The binder covered a mixed surface on a bacterial HNH endonuclease: a stretch of strand and loop with exposed hydrophobic side chains, the face of a neighbouring helix, and several charged residues around them. It was a 91-residue helical minibinder. All structures and binding effects described here were predicted by computation, and none was measured in a laboratory.

Target sequence: MIPVAPAPEPATFDDRVRQRGLAAIDELIGRKPRRPRPGPRRKPVAKRAEDVPARCFPDFWRLALDELLVAYQRRCAYLALYLEPATGSPSVDHMLPKSKAWDQVYEWLNYRLCASLVNATKGDRSDMLDPFEIGERWFGLELVGFQVVVGPDAPARQRAAIEQTIVGVGLNQPECCRAREEYVVRYQGGDISLAYLRQRAPFVAAELSRQGRL

Starting binder: MRRVRSLIARMRPANRRYFEKLLRYVEKNKNKGNLDSLIESVREIWNRFRKGLDTPKYKEDKDLIIEIFVEILKILLMKRYRQRKRRRRRR

Predicted starting complex, target first:
């Protein structure tokens, strides 16, 4: 996991995602929608937006997925690994989960491009470090099992939060360790260039560089 | 494994015997077919060591111990990679 700079909101996002989502929330709490649509209104499920069950929010964030893929170079925000067309499983992670922040469900700055494997492991947890707010080398890579560990520049007071994030996001699931190993072996074997490694696995490339293994 | 022997030789004498034994184990088994099993064994041993690297016994040799395990794994992983590559070319 390496720092990710927040991308600017796409010009189409307010129309396609935010206003559509907010209008759906209006209906779910029994109010006139700010943006009418054809067909019958959604059944109300709560009196207040904070009481809307997470499963009831329409999945309009999926309409932003192609823009997230372009904006973040098809890399998972947590793994710093490329999500292959067709075989990668890109998803939208809500940094503040839908169950805990109804007003962030349809917000671009609350979205992280995420591998579905990682998003499923994270669930609705809200106590993990944000890829937008971490520092360089807070996370490190050991080169024996290719496990993510607490990095050399981790602040002492952040060590517990870093360890919790590694476990909670599942950065050391067997498939994640195998993917990092394969990038290193293919690079060392001459099948991929350094430029390709930096594009597809920037965390791996940065850690090889830091450890004098390039 | 020549580099691994050089790294072991730089260790405190008290720690050399174990790592010489580990190197002998790796050399004995690297040509016996199942590299996956050998790689797993070395990783398991590493996981036990990495928890104790800051103890008085190992802290002076910490960087050498890390480098020995990284070098052994690099050799074994590249050997497996080349074997898999040769099998594809034969077909």
């Amino acid at each position: 996991m390496i720092p990710v700079a927040p991308a600017p909101e796409p010009a189409t996002f307010d129309d396609r995602v935010r206003q559509r989502g907010l209008a759906a929330i209006d209906e779910l709490i029994g109010r006139k929608p700010r943006r009418p649509r054809p067909g019958p209104r959604r059944k109300p499920v709560a009196k207040r937006a904070e009481d809307v069950p997470a499963r009831c929010f329409p999945d309009f964030w999926r309409l932003a997925l192609d823009e997230l893929l372009v904006a973040y170079q098809r890399r998972c925000a947590y793994l710093a690994l490329y999500l292959e067309p067709a075989t990668g499983s890109p998803s939208v992670d809500h940094m503040l989960p839908k169950s805990k922040a109804w007003d962030q469900v349809y917000e671009w700055l609350n979205y992280r491009l995420c591998a579905s494997l990682v998003n499923a492991t994270k669930g609705d947890r809200s106590d993990m470090l944000d890829p937008f707010e971490i520092g360089e080398r807070w996370f490190g890579l050991e080169l024996v099992g290719f496990q993510v560990v607490v990095g050399p520049d981790a602040p002492a007071r952040q060590r517990a939060a870093i360890e919790q994030t590694i476990v909670g996001v599942g950065l050391n699931q067997p498939e994640c360790c195998r993917a990092r190993e394969e990038y290193v072996v293919r690079y060392q074997g001459g099948d991929i260039s350094l430029a390709y490694l930096r594009q597809r696995a920037p965390f791996v490339a940065a850690e090889l560089s830091r450890q004098g293994r390039l | 494994m020549r580099r691994v022997r050089s790294l072991i030789a730089r260790m405190r004498p008290a720690n050399r015997r174990y790592f010489e034994k580990l190197l002998r184990y790796v050399e004995k088994n690297k040509n016996k077919g199942n590299l996956d099993s050998l790689i797993e064994s070395v990783r398991e041993i590493w996981n036990r060591f990495r928890k104790g690297l800051d103890t008085p016994k190992y802290k002076e040799d910490k960087d050498l111990i890390i480098e020995i395990f990284v070098e052994i794994l690099k050799i074994l992983l590249m050997k497996r990679y080349r074997q898999r590559k040769r099998r594809r070319r034969r077909r």

The site comprised target residues 142 to 149, the helix bearing E181, V185 and Q188, and the loop residues D191 and R213. The binder met it mainly with its third and fourth helices. Each variant was built on the best design so far, the incumbent, and compared with it.

## Variant 1: R43E

R43E was predicted to be severely damaging. R43, on the binder's third helix, had hydrogen-bonded to the backbone of target V144, packed against V144 and G145, and formed a salt bridge with E181. With glutamate, no reliable binding arrangement emerged, plausibly because it brought negative charge toward E181.

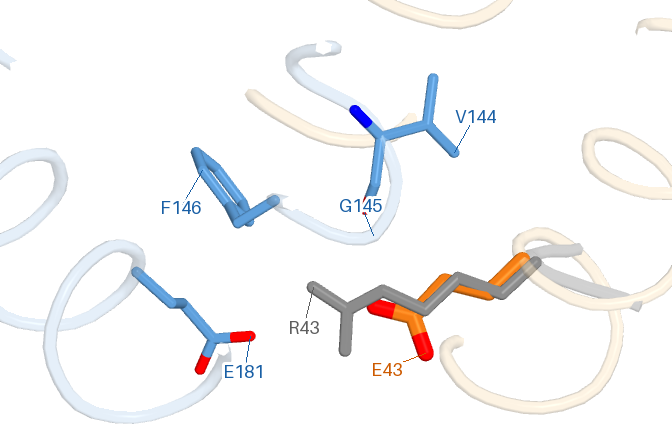
R43E laid onto the earlier pose near target V144, G145 and E181, with the old side chain gray, the new one orange and target residues blue. Throughout, dashed lines are the polar contacts of just the one model drawn; a bond that most other predictions lack is treated as absent in the text.

## Variant 2: W46L + R50T + M78T + Y81K

W46L + R50T + M78T + Y81K brought a large predicted loss. Binder W46 and R50 had hydrogen-bonded to target E142 and Q147, while M78 and Y81 covered V185 and its neighbours. The binder shifted position and no replacement held a lasting contact, so the blame could not be divided.

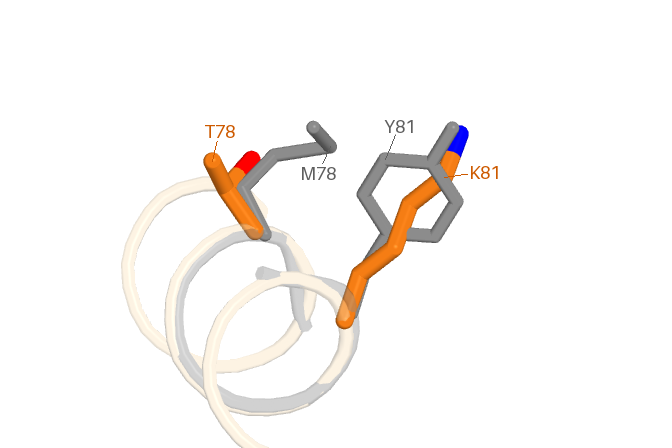
Y81K and M78T, with the old binder laid onto the new pose and no target residue close enough to draw.

## Variant 3: R43Y

The prediction for R43Y was a heavy loss. Tyrosine cannot reproduce arginine's salt bridge to target E181, and its rigid ring may have fitted poorly beside V144 and G145. The binder's placement again became uncertain.

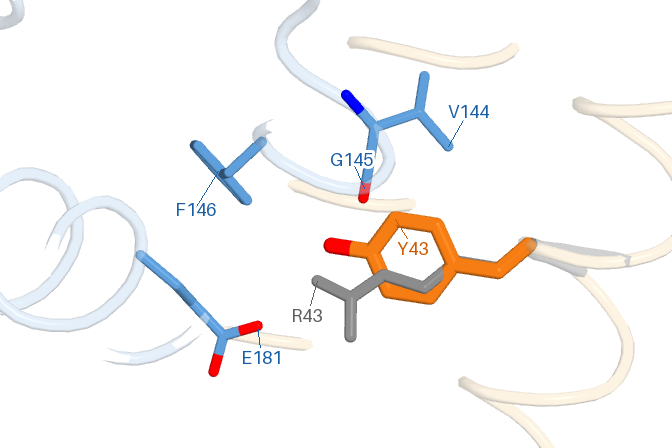
R43Y laid onto the earlier pose near target V144, G145 and E181.

## Variant 4: L73M

L73M was predicted to be advantageous and became the incumbent. On the binder's fourth helix, methionine packed against target V144 as leucine had, while binder R43 stopped packing there. The contacts did not explain the gain, though a flexible, unbranched chain may fit this valine better.

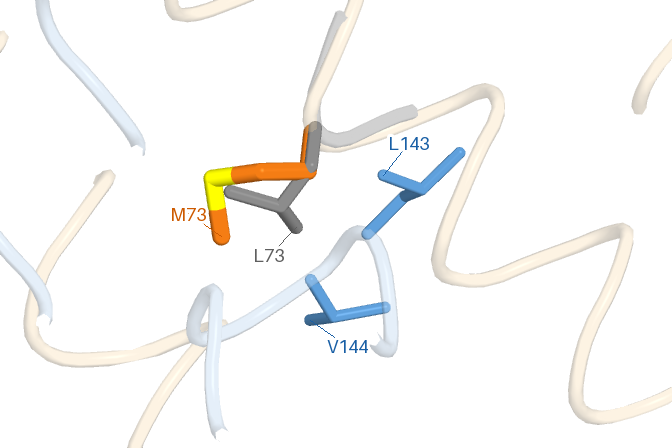
L73M beside target L143 and V144.

## Variant 5: R50V + E67D + E71K + M73R

R50V + E67D + E71K + M73R was predicted to be highly damaging. Binder D67 and R73 gained salt bridges to target R213 and E181, respectively. However, V50 lost the hydrogen bond to target Q147, and E71K replaced a salt bridge to R213 with a like-charge pairing. These costs, or placing a charge against hydrophobic V144, may have outweighed the new bridges.

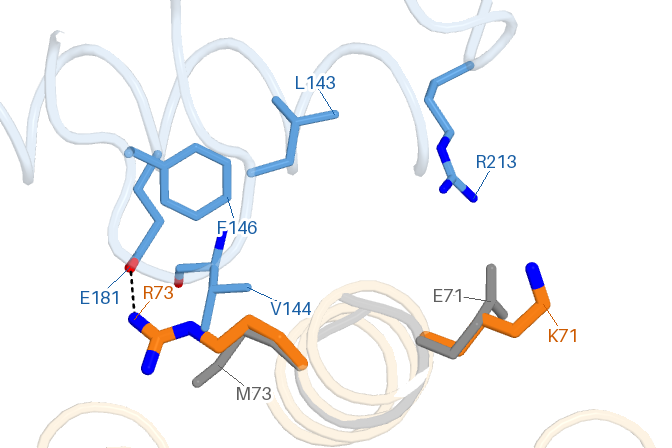
M73R and E71K near target V144, E181 and R213.

## Variant 6: R50E + V70T + K74L + K85L

A predicted loss followed R50E + V70T + K74L + K85L. Binder E50 no longer hydrogen-bonded to target Q147, T70 kept L143 but left R213, and L74 packed on R213 instead of Q188. Target D191 lost both its salt bridge to binder K85 and its contacts with Y81, one possible source of the decline.

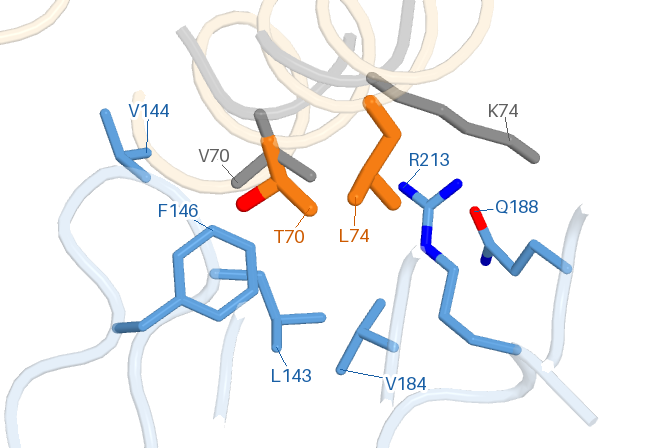
V70T and K74L near target L143, Q188 and R213.

## Variant 7: N47D + E67N + F69L + K85L

For N47D + E67N + F69L + K85L, the predicted loss was large. Binder positions 47 and 67 still only grazed the target, and L69 gained packing against target V144. Once more, K85L came with the loss of both K85's and Y81's hold on target D191. That repetition suggested this acidic edge mattered, although neither variant isolated it.

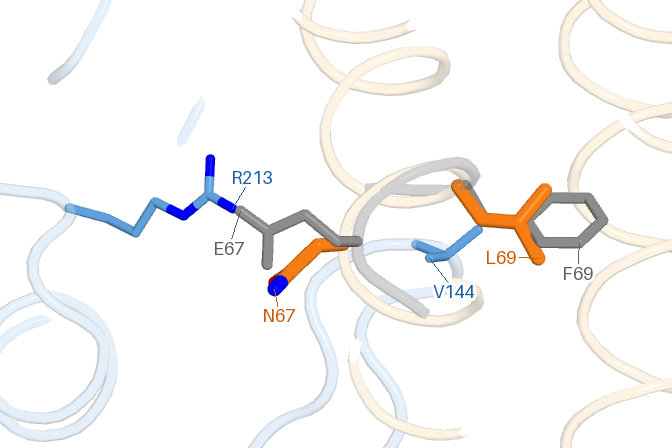
F69L and E67N near target V144 and R213.

## Variant 8: E67K + E71D + L77A + Y81R

E67K + E71D + L77A + Y81R was predicted to be very damaging. Binder L77 had nestled among target F146, E181 and V185, and Y81 had hydrogen-bonded to D191 and the backbone of G189. The binder adopted another pose, with all four new residues disengaged. Removing a central leucine and an aromatic ring together probably left too little packing.

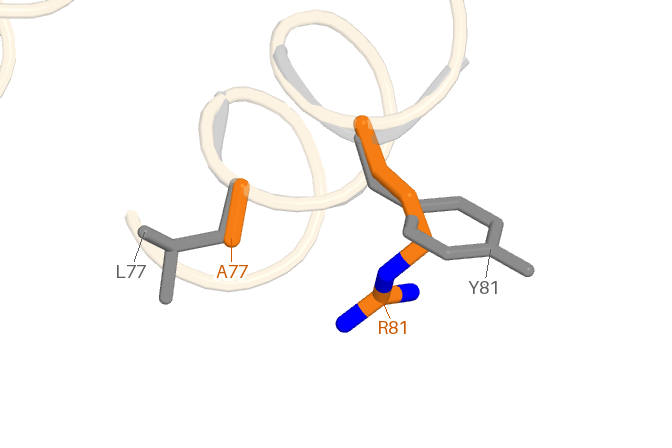
Y81R and L77A, with the old binder laid onto the new pose and no target residue close enough to draw.

## Variant 9: R90I

R90I was predicted to be tolerated, leaving the incumbent in place. Near the binder's C-terminus, neither side chain made a persistent target contact, which probably explained the indifference.

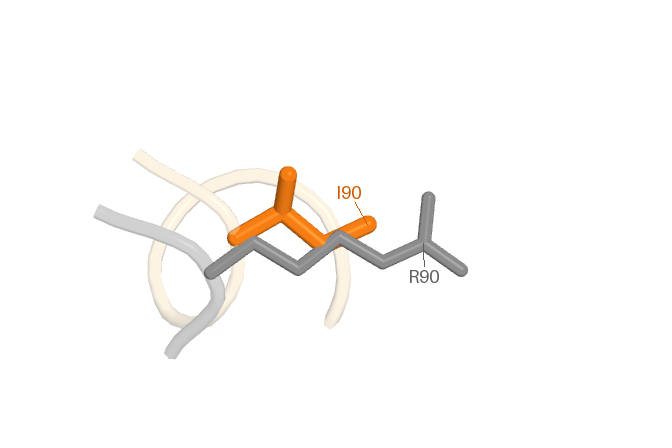
R90I, with no target residue close enough to draw.

## Variant 10: E67Q + F69W + K74E + Y81E

E67Q + F69W + K74E + Y81E produced a steep predicted loss. Binder E74 gained a hydrogen bond to target Q188 and a salt bridge to R213, while Q67 and W69 remained marginal. E81 still packed on target V185, but it lost tyrosine's hydrogen bonds and put negative charge beside D191, a likely penalty.

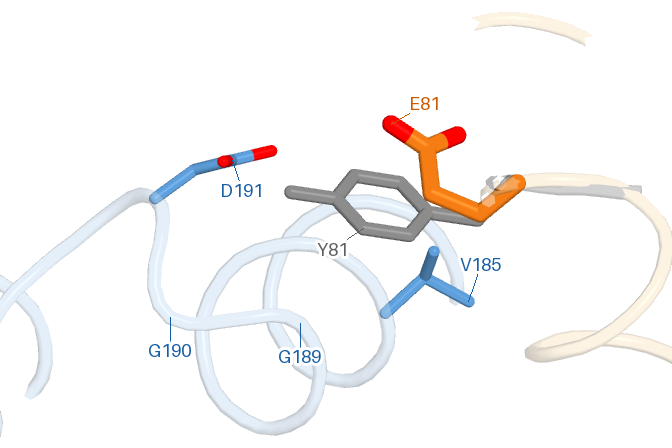
Y81E near target V185, G189 and D191.

## Variant 11: R43A

R43A was predicted to be strongly damaging. In this incumbent, arginine packed on target G145 and paired with E181. Alanine's methyl group was presumably too small to replace either contact, and no dependable pose emerged.

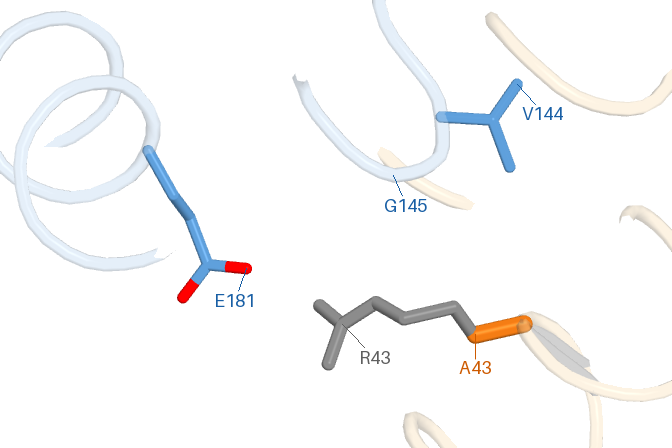
R43A laid onto the earlier pose near target V144, G145 and E181.

## Variant 12: R43Y

Tried again with M73 present, R43Y still gave a large predicted loss. This time the ring packed against target V144 and G145, but that apparently did not compensate for arginine's reach and its salt bridge to E181.

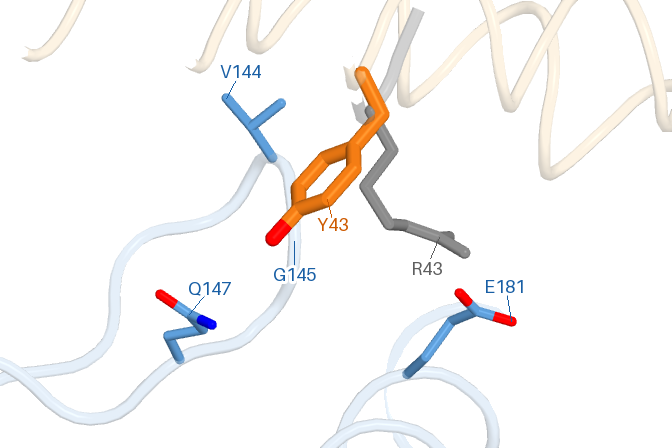
R43Y beside target V144, G145 and E181.

## Variant 13: F49M + R50M + V70T + K74L

F49M + R50M + V70T + K74L delivered a predicted gain, and all four were carried forward. Binder position 49 stayed off the interface, and M50 gave up the hydrogen bond to target Q147. T70 packed on L143, L74 moved from Q188 to R213, and binder R43 regained packing on V144.

Leucine may suit the hydrocarbon stem of R213 better than a positively charged lysine, but no single substitution could be credited. Variant 6 had shared V70T + K74L, so its loss probably reflected R50E, K85L or the absence of these two methionines.

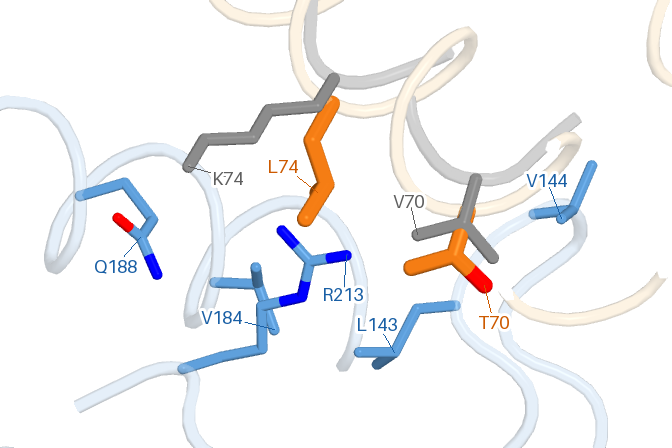
V70T and K74L near target L143, Q188 and R213.

## Variant 14: R43L

On the new incumbent, R43L was predicted to be tolerated but offered no gain, so arginine stayed. Leucine only brushed target V144 and G145, giving up the backbone hydrogen bond and the E181 salt bridge. It also removed a positive charge near target R178, and binder F69 gained packing on V144. These effects may have balanced; in this background, the bridge was dispensable.

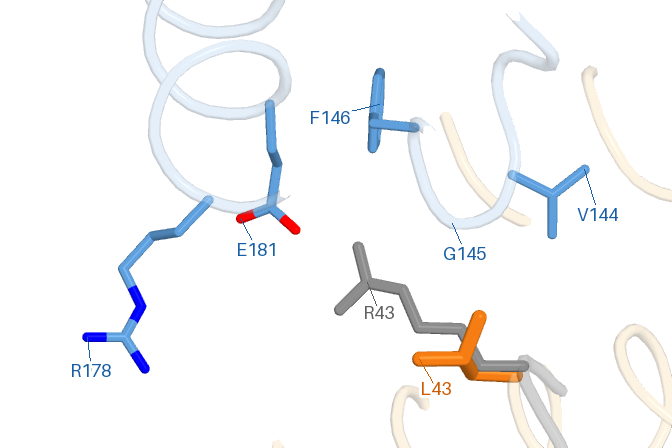
R43L near target V144, G145, R178 and E181.

## Variant 15: R43Y

R43Y was predicted to be damaging here too, though less so than before. Tyrosine packed on target G145 without arginine's polar contacts, and binder F69 again engaged V144. Since leucine had been tolerated, lost charge alone could not explain this, and the ring's shape may have been at fault.

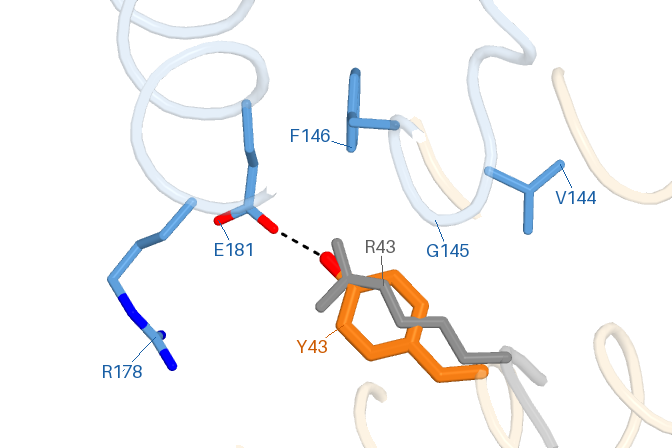
R43Y near target V144, G145, R178 and E181.

## Variant 16: E71Q

E71Q made essentially no predicted difference and was not kept. The salt bridge to target R213 faded to a glancing contact, while binder R43 gained packing on G145. The bridge evidently contributed little by itself.

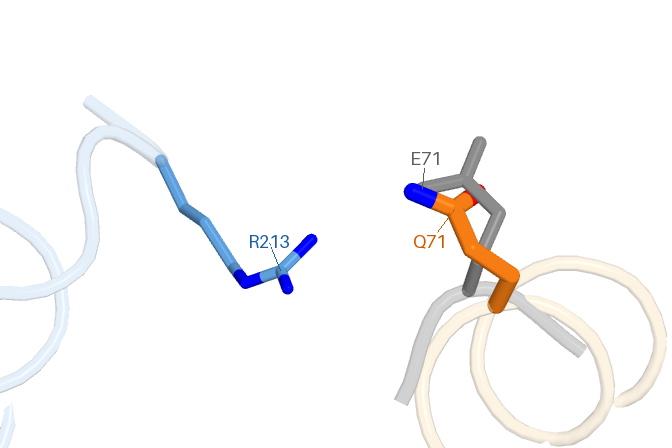
E71Q beside target R213.

## Variant 17: E71Q + M73W + L74Q + M78N

A major predicted loss came with E71Q + M73W + L74Q + M78N. Binder W73 packed on target V144 and F146 and hydrogen-bonded to V144's backbone, while R43 lost its contacts with that valine. Q74 and N78 surrendered packing on target R213, V185 and Q188. As E71Q alone had been neutral, crowding by tryptophan or the lost hydrophobic packing seemed likelier causes.

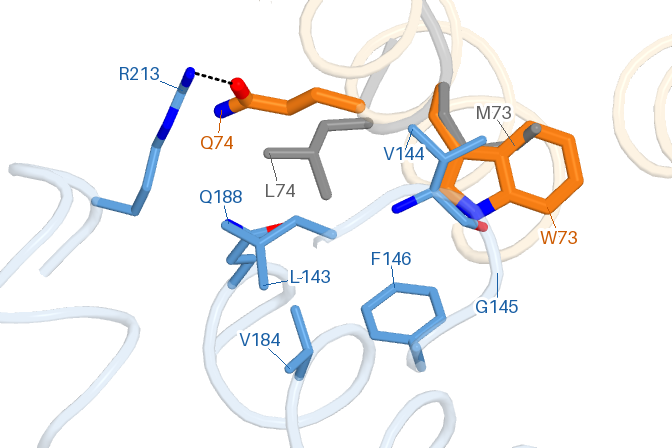
M73W and L74Q near target V144, F146, Q188 and R213.

## Variant 18: R43K + T70D + E71D + L77N

R43K + T70D + E71D + L77N was predicted to be severely damaging. Binder K43 kept the bridge to target E181 but not the backbone hydrogen bond, and both aspartates paired with R213. Meanwhile, position 70 left target L143, N77 retained only V185, and L74 came off R213. Salt bridges seemed a poor exchange for that packing.

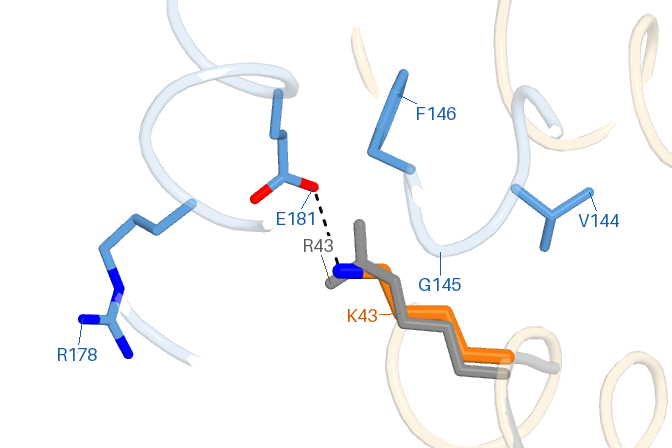
R43K near target V144, R178 and E181.

## What the target wants

The best design was variant 13, carrying F49M + R50M + V70T + L73M + K74L. Its interface was modelled with confidence, and the predicted gain over the start was large.

Final binder: MRRVRSLIARMRPANRRYFEKLLRYVEKNKNKGNLDSLIESVREIWNRMMKGLDTPKYKEDKDLIIEIFTEIMLILLMKRYRQRKRRRRRR

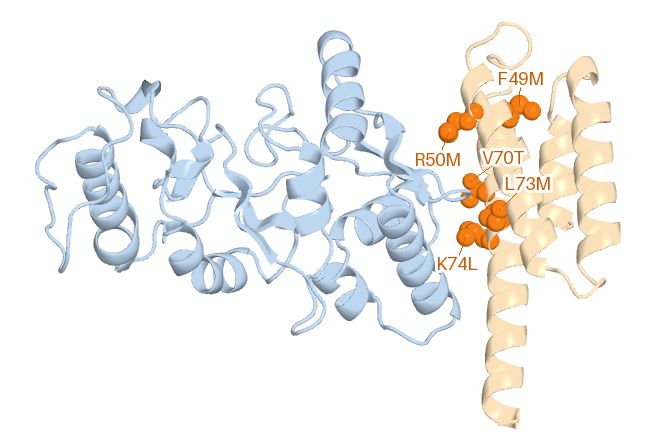
The whole final complex, with the target pale blue, the binder pale orange and side chains differing from the start as orange spheres.

The predictions favored a hydrophobic centre: binder M73 and W46 against target V144, L77 against F146 and V185, M78 against V185 and Q188, and L74 along R213, with modest-sized T70 on L143. Only methionine at 73 showed a gain in isolation; the other preferences came from grouped substitutions and contacts.

Around that centre, the favored design paired binder R43 and R80 with target E181, and Y81 and K85 with D191, while W46 and N47 hydrogen-bonded to E142 and Q147. Binder E67 and E71 faced R213, although E71's charge was optional. Position 43 suited arginine or, in the final background, leucine, whereas tyrosine lost every time and alanine and glutamate lost in earlier backgrounds. Overall, the predictions argued against placing acids beside E181 or D191, shrinking the central hydrophobic residues, and trading their packing for extra salt bridges.